Our target is a DUF465 domain-containing protein from Pseudomonadota, and the chain shown may be a single domain of it.

Target sequence: MRDKIDTECFREYAKLRELRINHRDLDDLIDRLSHDPLVDQLRIRRLKKRRLILKDMITRLESDIIPDLDA

The site is mostly helical, with a loop from about Asp36 to Val39. It mixes two characters. One is strongly basic, with Arg43, Arg46, Arg50 and Arg60 in a series and Arg32 and Lys15 elsewhere. The other is greasy, built from Leu19, Leu26, Leu29, Leu33, Leu47, Ile53, Leu54 and Met57. A few acids, including Glu12, Asp25, Asp36 and Asp64, sit among them.

The labels of better and worse binding used here rest on interface scores computed from predicted structures; nothing was measured.

The binder was a 92-residue minibinder with three helices.

Starting binder sequence: MSKKKKLKLSKEEIEELEEKLDELEELGDELDETHDKKLDEYDEVVEEAKKEGKKPPKFSKFIGDTIFEAWGALMAALKAIIDFLLEVRRRQ

The two are predicted to dock like this:
């Protein structure tokens, strides 16, 4: 039996990790901007759209890497 | 004493950063379109593989490193500029 350390698997996990960090950073930005009375509301809406896109990418990548992740 | 710690910006410099932020958000809209097109293509490839009894390609391989890198670069730039603008406002 061989180790399951696969270069492609590692790269996919690295991508997932980066997306999760980006999503968390974006969550934090949206929260802080929402408490700023001088903020442009259009900017907040665009950031929320980006958050949805990142969430979709995360979901698809999770399904691709670990099909039984929710078990 | 410490000259490298000064973070004051003029009104014009702040406006320039806001303009850069607007430009980045427009690039993000283009990335959104590219992403949506790639998702549609991937879903089609997955359906074709199912019809042929074949294993579809992994999402990360199909969408490609270029799109992931573009998202990473976009998010890093947005975070840096927004964090900086918020810090400048706090000092005012």
């Amino acid at each position: 039996m061989r180790d399951k350390i696969d270069t492609e698997c590692f790269r996919e996990y690295a991508k997932l990790r980066e997306l999760r960090i980006n999503h968390r950073d974006l969550d934090d930005l949206i929260d802080r901007l929402s408490h700023d009375p001088l903020v442009d509301q259009l900017r907040i809406r665009r950031l929320k759209k980006r958050r949805l896109i990142l969430k979709d990418m995360i979901t698809r990548l999770e399904s691709d890497i670990i099909p039984d992740l929710d078990a | 004493m410490s000259k490298k710690k000064k973070l004051k910006l003029s009104k014009e410099e702040i406006e320039e950063l806001e303009e850069k932020l607007d430009e980045l958000e427009e690039l993000g809209d283009e990335l959104d379109e590219t992403h949506d097109k790639k998702l549609d293509e991937y879903d089609e490839v997955v359906e074709e593989a199912k019809k042929e009894g074949k294993k579809p390609p992994k999402f990360s391989k199909f969408i490609g490193d270029t799109i992931f890198e573009a998202w990473g670069a976009l998010m890093a730039a947005l975070k840096a500029i927004i964090d900086f603008l918020l810090e400048v406002r706090r000092r005012q």

In its predicted complex, binder helix 1 lined up acids against the target's arginines: Glu18, Asp22 and Glu25 at Arg43, Asp29 at Arg46 and Arg50, and Asp43 at Arg60. Helix 3 supplied the greasy face, with Phe68, Trp71, Met75, Ile82 and Leu86. Near its end, Arg89 paired with target Asp36. Each design below was compared with the current lead, which at first was this starting binder.

## Design 1: Leu39Trp, Ser60Asn, Asp83Met

This design combined Leu39Trp on helix 1, Ser60Asn on helix 2 and Asp83Met on helix 3. It ranked lower than the current lead, which stayed in place. Trp39 kept Leu39's contact with target Arg60 and added Asp56. Asn60 lost the hydrogen bond Ser60 had made to Glu12, touching Leu61 instead, while its backbone bonded to Asp64. Met83 lay against Leu29 and Arg32, but the salt bridge from Asp83 to Arg32 was gone. Losing that charge pair may have hurt, since methionine carries no charge, though the three mutations cannot be separated.

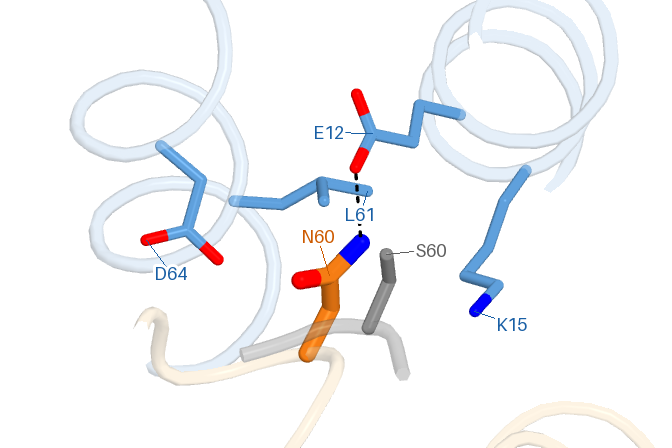
Ser60Asn, with the old side chain in gray, the new one in orange and target residues Glu12, Lys15, Leu61 and Asp64 in blue. Here and below, any dashes link polar atoms that lie close in one sampled model; the discussion ignores those that don't recur across predictions.

## Design 2: Leu21Ile

Here a single mutation on helix 1, Leu21Ile, swapped one greasy side chain for another of equal size. It was predicted to bind worse, and the lead was unchanged. Leu21 had rested against target Arg43, and so did Ile21. Farther away, binder Lys61 lost its salt bridge with Glu8 and Leu86 lost its contact with Arg32. The local contacts do not explain the drop.

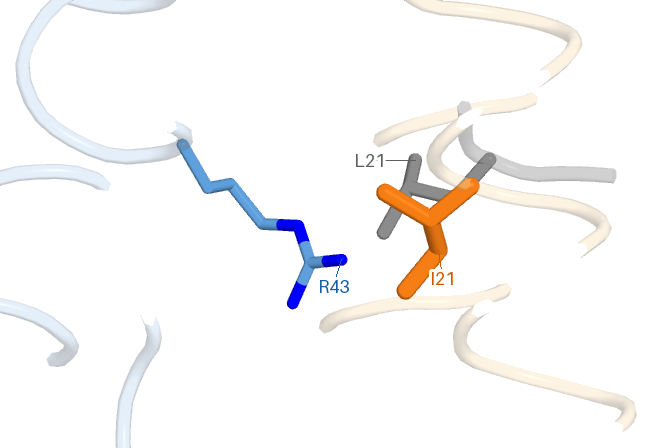
Leu21Ile beside target Arg43.

## Design 3: His35Tyr

His35Tyr, also on helix 1, was tried alone. It was predicted to be beneficial, and Tyr35 was carried forward in a new lead. His35 had sat against target Ile53 and Met57. Tyr35 held both contacts and added a hydrogen bond to Asp56. A larger aromatic ring with a hydroxyl plausibly suits a spot where greasy residues lie next to an acid.

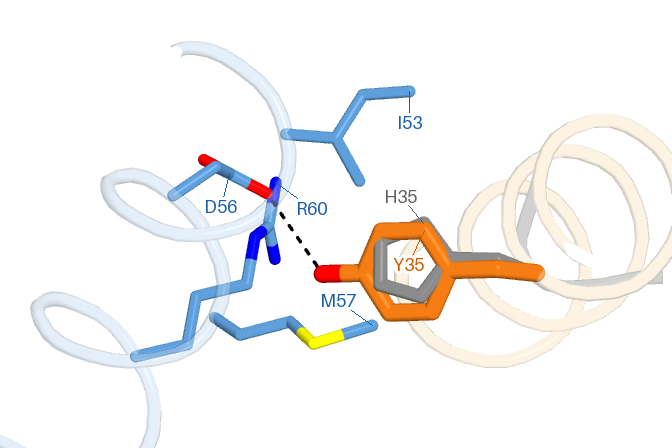
His35Tyr near target Ile53, Asp56, Met57 and Arg60.

## Design 4: Asp43Thr, Lys58Ala, Asp65Glu

Next came Asp43Thr on helix 1, Lys58Ala in the loop and Asp65Glu on helix 3. Predicted affinity fell, so the Tyr35 lead stayed. Asp43 had formed a salt bridge with target Arg60; Thr43 had no steady partner. Ala58 kept only a faint touch on Asp64, losing the one on Glu12. Glu65 exchanged a salt bridge with Lys15 for one with Arg11. The clearest loss was at position 43, where uncharged threonine cannot pair with an arginine, but the mutations were not tested apart.

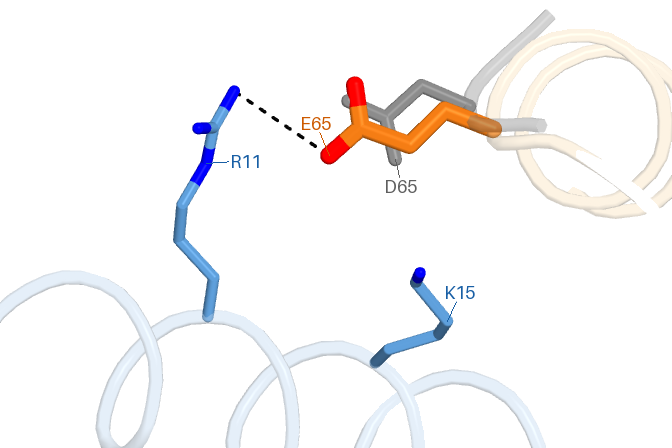
Asp65Glu with target Arg11 and Lys15.

## Design 5: Asp29Ser, Lys58Val, Arg89Lys

This design carried Asp29Ser on helix 1, Lys58Val in the loop and Arg89Lys near the end of helix 3. It was predicted to be neutral overall, and the lead did not change. Ser29 gave up salt bridges with target Arg46 and Arg50, keeping only a light touch on Arg50. Val58 touched Asp64 just as weakly as Lys58 had. Lys89 preserved the salt bridge with Asp36 but lost the packing on Asp36 and Leu38. Neighboring acids may have covered for Asp29, as Asp32 also faces Arg50.

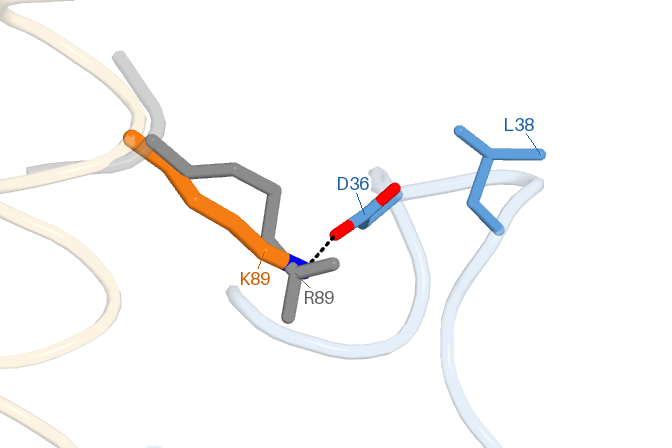
Arg89Lys at target Asp36 and Leu38.

## Design 6: Ile82Thr

Ile82Thr changed one residue in the greasy stretch of helix 3. The design ranked lower, and the lead stood. Both Ile82 and Thr82 lay against target Leu29 and Leu33, so the partners were the same. The likely difference is in the side chain itself: threonine is smaller and more polar, a poorer match for two leucines.

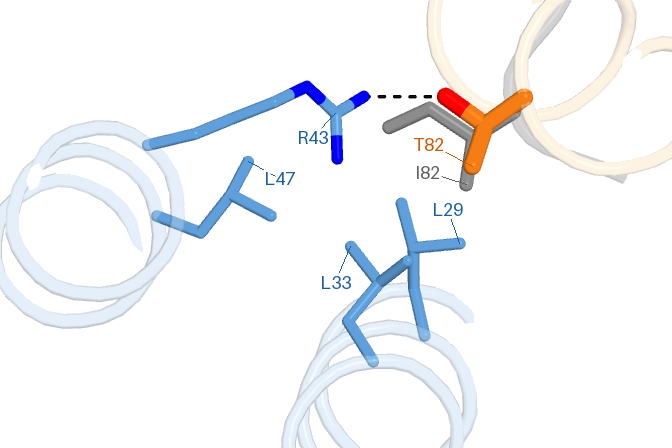
Ile82Thr among target Leu29, Leu33, Arg43 and Leu47.

## Design 7: Asp43Glu, Lys61His, Leu74Trp

Three helices were touched at once, by Asp43Glu, Lys61His and Leu74Trp. The combination was predicted to bind far worse and was set aside. His61 gained a hydrogen bond to target Glu8, and Trp74 added Leu26 to Leu74's contact with Arg50. Yet Glu43 lost the salt bridge with Arg60, and the whole binder shifted on the target. A much bulkier residue at 74 could have contributed to that shift, but nothing here isolates it.

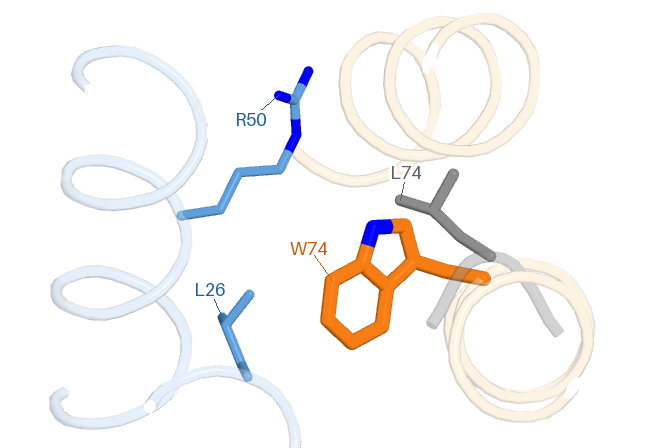
Leu74Trp near target Leu26 and Arg50.

## Design 8: Tyr42Arg, Lys79Ser, Ile82Val

This one joined Tyr42Arg on helix 1 to Lys79Ser and Ile82Val on helix 3. Predicted affinity fell sharply, leaving the lead as it was. Arg42 came close to target Arg60, placing two positive charges together, and the nearby salt bridge from Asp43 to Arg60 disappeared. Ser79 lost Lys79's contact with Asp25. Val82 still met Leu29 and Leu33 with a smaller side chain. Repulsion at Arg60 is a reasonable suspect, though only as one of three changes.

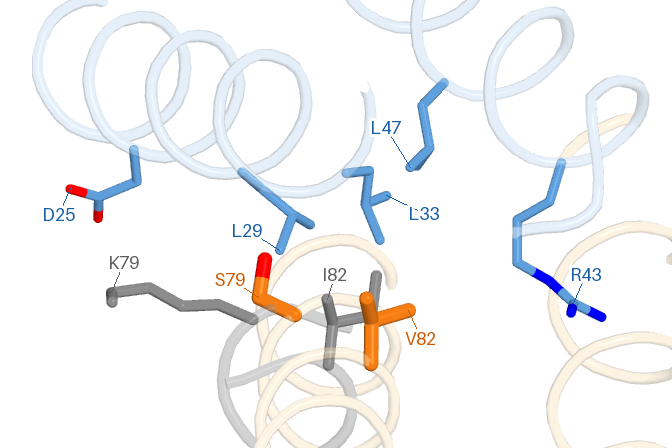
Ile82Val and Lys79Ser with target Asp25, Leu29, Leu33, Arg43 and Leu47.

## Design 9: Trp71Phe

Trp71Phe replaced the largest aromatic side chain at the middle of helix 3. It was predicted to be neutral, and the lead was kept. Trp71 had covered target Arg50, Ile53, Leu54 and Met57; Phe71 let go of Arg50 and held the other three. Elsewhere, Asp29 lost its salt bridge with Arg46 and Asp43 lost its own with Arg60, while Leu7 and Leu9 reached Leu38. The smaller ring apparently still satisfied the greasy part of the pocket.

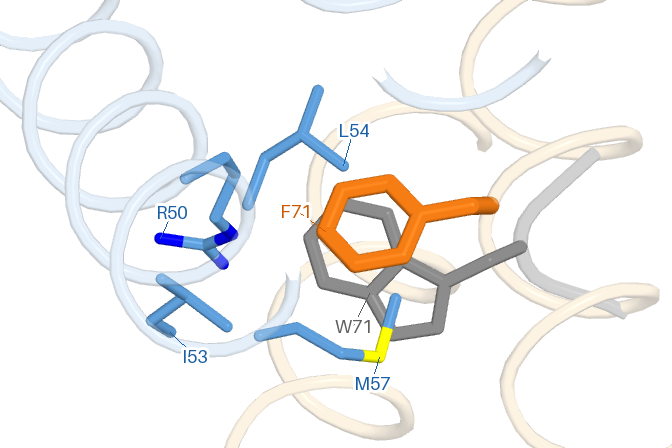
Trp71Phe against target Arg50, Ile53, Leu54 and Met57.

## Design 10: Glu25Asp, Lys58Arg, Leu78His

The mutations were Glu25Asp on helix 1, Lys58Arg in the loop and Leu78His on helix 3. Together they were predicted to be deleterious, so none was kept. Asp25 retained salt bridges with target Arg43 and Arg46 but packed only on Arg46. Arg58 gained a salt bridge with Glu12. His78 made only light contacts with Arg43, Leu47 and Arg50, much as Leu78 had with the last two. A polar histidine near Leu47 and two arginines may have been unwelcome, but the evidence is mixed.

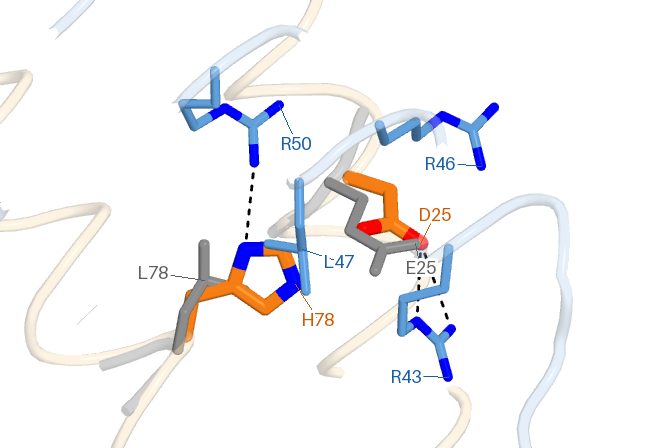
Glu25Asp and Leu78His near target Arg43, Arg46, Leu47 and Arg50.

## Design 11: Phe59Tyr, Ser60Ala, Trp71Tyr

This design added Phe59Tyr and Ser60Ala on helix 2 and Trp71Tyr on helix 3. It ranked higher, and all three joined Tyr35 in the current lead. Tyr59 kept the contacts with target Met57 and Arg60, along with the backbone hydrogen bond to Asp64. Ala60 lost the side-chain hydrogen bond to Glu12 but kept its backbone bond to Asp64. Tyr71 stayed on Arg50, Ile53 and Met57, releasing Leu54. Tyr35 also lost its hydrogen bond to Asp56. On balance contacts were lost, so they do not explain the gain, and credit cannot be divided.

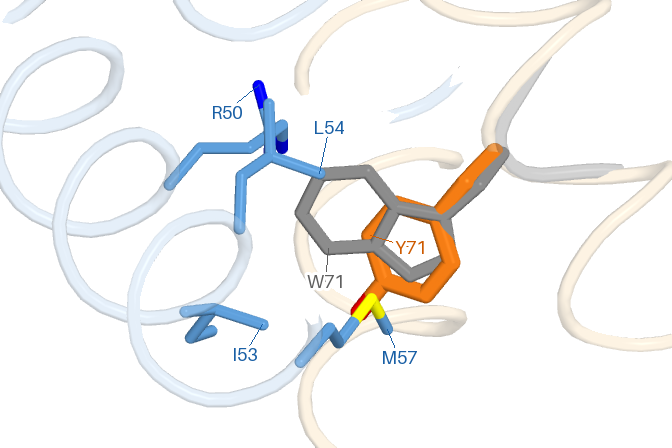
Trp71Tyr with target Arg50, Ile53, Leu54 and Met57.

## Design 12: Lys79Arg

Lys79Arg kept the positive charge on helix 3 but changed its carrier. Predicted affinity was essentially unchanged, and Lys79 remained in the lead. Lys79 had packed on target Asp25. Arg79 did too, adding a hydrogen bond to the backbone of Asp25 and salt bridges with Asp25 and Asp28. It also sat close to Arg32, and that like-charge repulsion may have offset the new attractions.

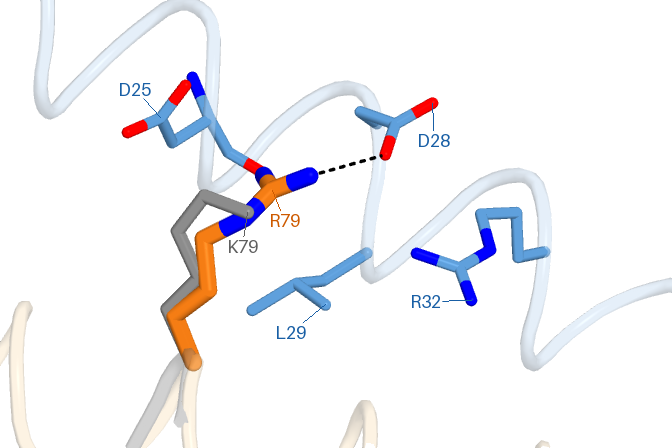
Lys79Arg near target Asp25, Asp28, Leu29 and Arg32.

## Design 13: Lys61Glu, Phe68His, Arg89Glu

Lys61Glu on helix 2 was combined with Phe68His and Arg89Glu on helix 3. The result was predicted to bind far worse, and the lead held. Position 61 had no steady target contact before or after. His68 barely grazed Lys15, Leu19 and Met57, where Phe68 had packed firmly on the first two. Glu89 could no longer pair with Asp36 and turned to Arg32. The binder also shifted. Losing a greasy ring and reversing a useful charge are both plausible causes.

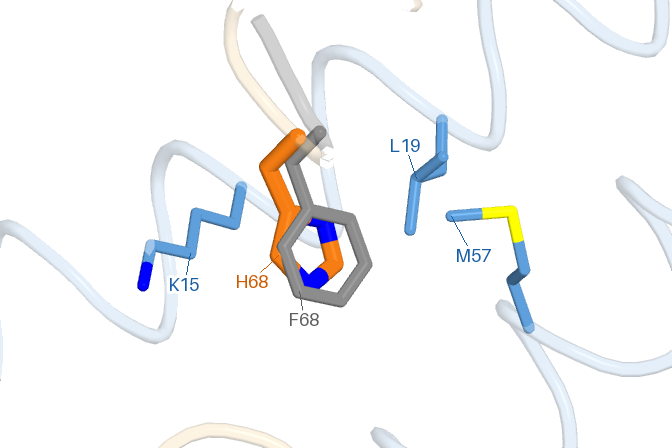
Phe68His beside target Lys15, Leu19 and Met57.

## Design 14: Glu25Gly

Glu25Gly removed an entire side chain from helix 1. Even so, the design was predicted to be neutral, and the lead kept Glu25. The salt bridge with target Arg43 and the packing on Arg46 gave way to faint touches on Arg46 and Arg50. Binder Glu18 and Asp22 also pair with Arg43, so the remaining acids may have compensated.

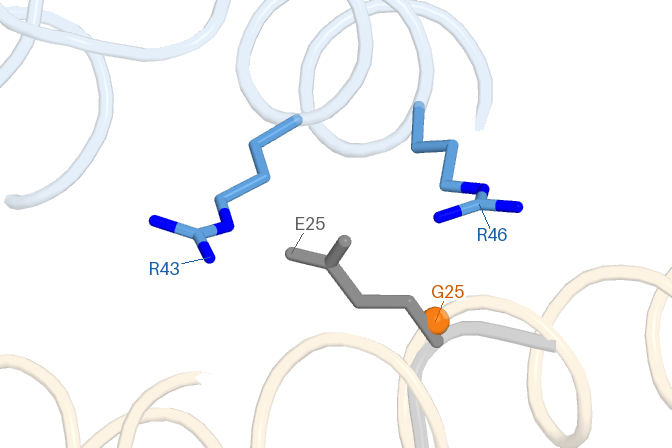
Glu25Gly near target Arg43 and Arg46.

## Design 15: Tyr35Phe, Tyr71Phe, Leu86Ile

Tyr35Phe and Tyr71Phe each removed a hydroxyl, while Leu86Ile reshaped a greasy side chain on helix 3. Predicted affinity dropped by a large margin, and the lead was retained. Phe35 still met target Ile53 and Met57. Phe71 kept those same two partners but lost Arg50, and Ile86 kept Leu33 but lost Arg32. The modest contact losses do not account for so large a drop, and no single mutation can be blamed.

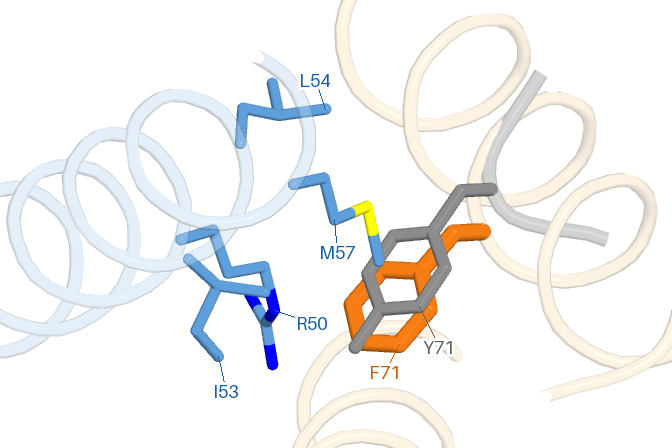
Tyr71Phe with target Arg50, Ile53, Leu54 and Met57.

## Design 16: Asp43Glu

Asp43Glu, seen earlier in a combination, was now tested alone. It ranked about level with the lead, which kept Asp43. Both acids formed a salt bridge with target Arg60. Glutamate is slightly longer but has the same charge, which probably explains why little changed.

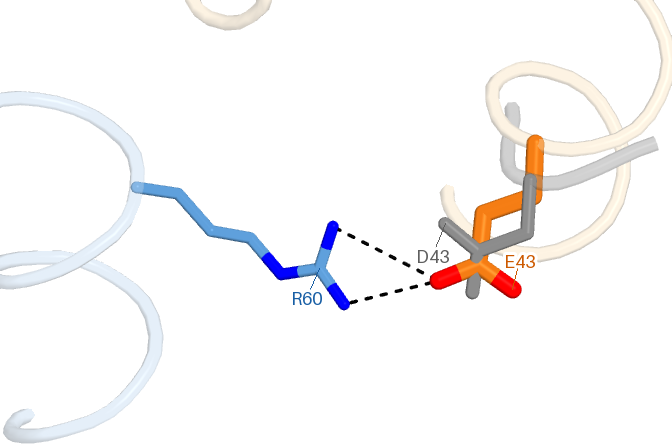
Asp43Glu facing target Arg60.

## Design 17: Leu21Val, Asp22Glu, Arg89Met

This combination placed Leu21Val and Asp22Glu on helix 1 and Arg89Met on helix 3. It was predicted to be strongly deleterious and was not carried forward. Val21 only grazed target Arg43, Glu22 lost Asp22's salt bridge with that same arginine, and Met89 lost the one with Asp36. The binder shifted as well. Two missing charge pairs offer a likely reason, without showing which mattered more.

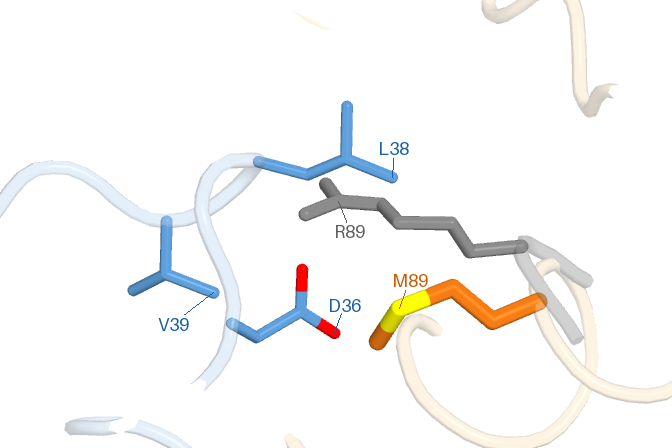
Arg89Met near target Asp36, Leu38 and Val39.

## Design 18: Gly28Ile

Gly28Ile put a bulky side chain on helix 1 where there had been none. It ranked lower, and the lead was unchanged. Gly28's backbone had made a hydrogen bond to target Arg50; Ile28 packed on Arg50 instead. Glu25's backbone picked up a bond to Arg50, but Tyr71 and Leu74 both lost contact with it. The added bulk probably crowded a close approach.

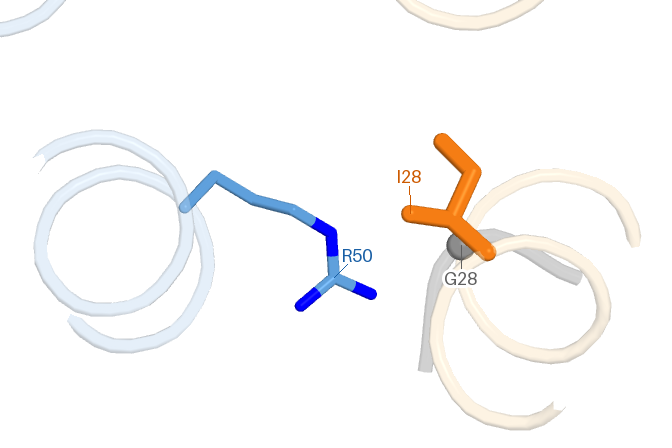
Gly28Ile at target Arg50.

## The best design

The best of the series was design 11, carrying His35Tyr, Phe59Tyr, Ser60Ala and Trp71Tyr. It was predicted to bind far better than the starting binder.

Final binder sequence: MSKKKKLKLSKEEIEELEEKLDELEELGDELDETYDKKLDEYDEVVEEAKKEGKKPPKYAKFIGDTIFEAYGALMAALKAIIDFLLEVRRRQ

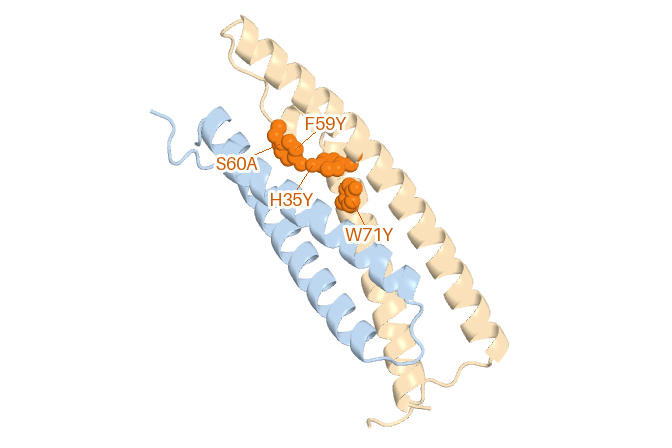
The whole final complex, with the target in pale blue, the binder in pale orange and the four changed side chains as orange spheres.

## What this target wants from a binder

The predictions favor an acidic helix 1 facing the target's arginines. Glu18 and Asp22 serve Arg43, Asp29 and Asp32 serve Arg50, and Asp43 serves Arg60. At 43 either acid sufficed when tested alone. Not every acid was essential: Glu25 could become glycine at no predicted cost, and Asp29Ser was tolerated within a neutral combination. Gly28 is best left small, and Leu21 left as leucine.

Helix 3 should stay greasy where it meets the leucines. Ile82 did worse as threonine, and Phe68 and Leu86 are sensible to keep, though their replacements were tested only in combinations. Position 71 calls for an aromatic residue, with tyrosine in the best design. Tyrosine at 35 has the clearest support, since it helped on its own. Tyr59 and Ala60 come recommended only as part of a winning group.

A positive residue at 89 suits Asp36; lysine was tolerated there, while the designs with glutamate or methionine fell far behind. At 79, lysine and arginine were equivalent. What the predictions advise against is polar residues in the leucine patch, extra positive charge near Arg60, and bulk where helix 1 runs close to Arg50.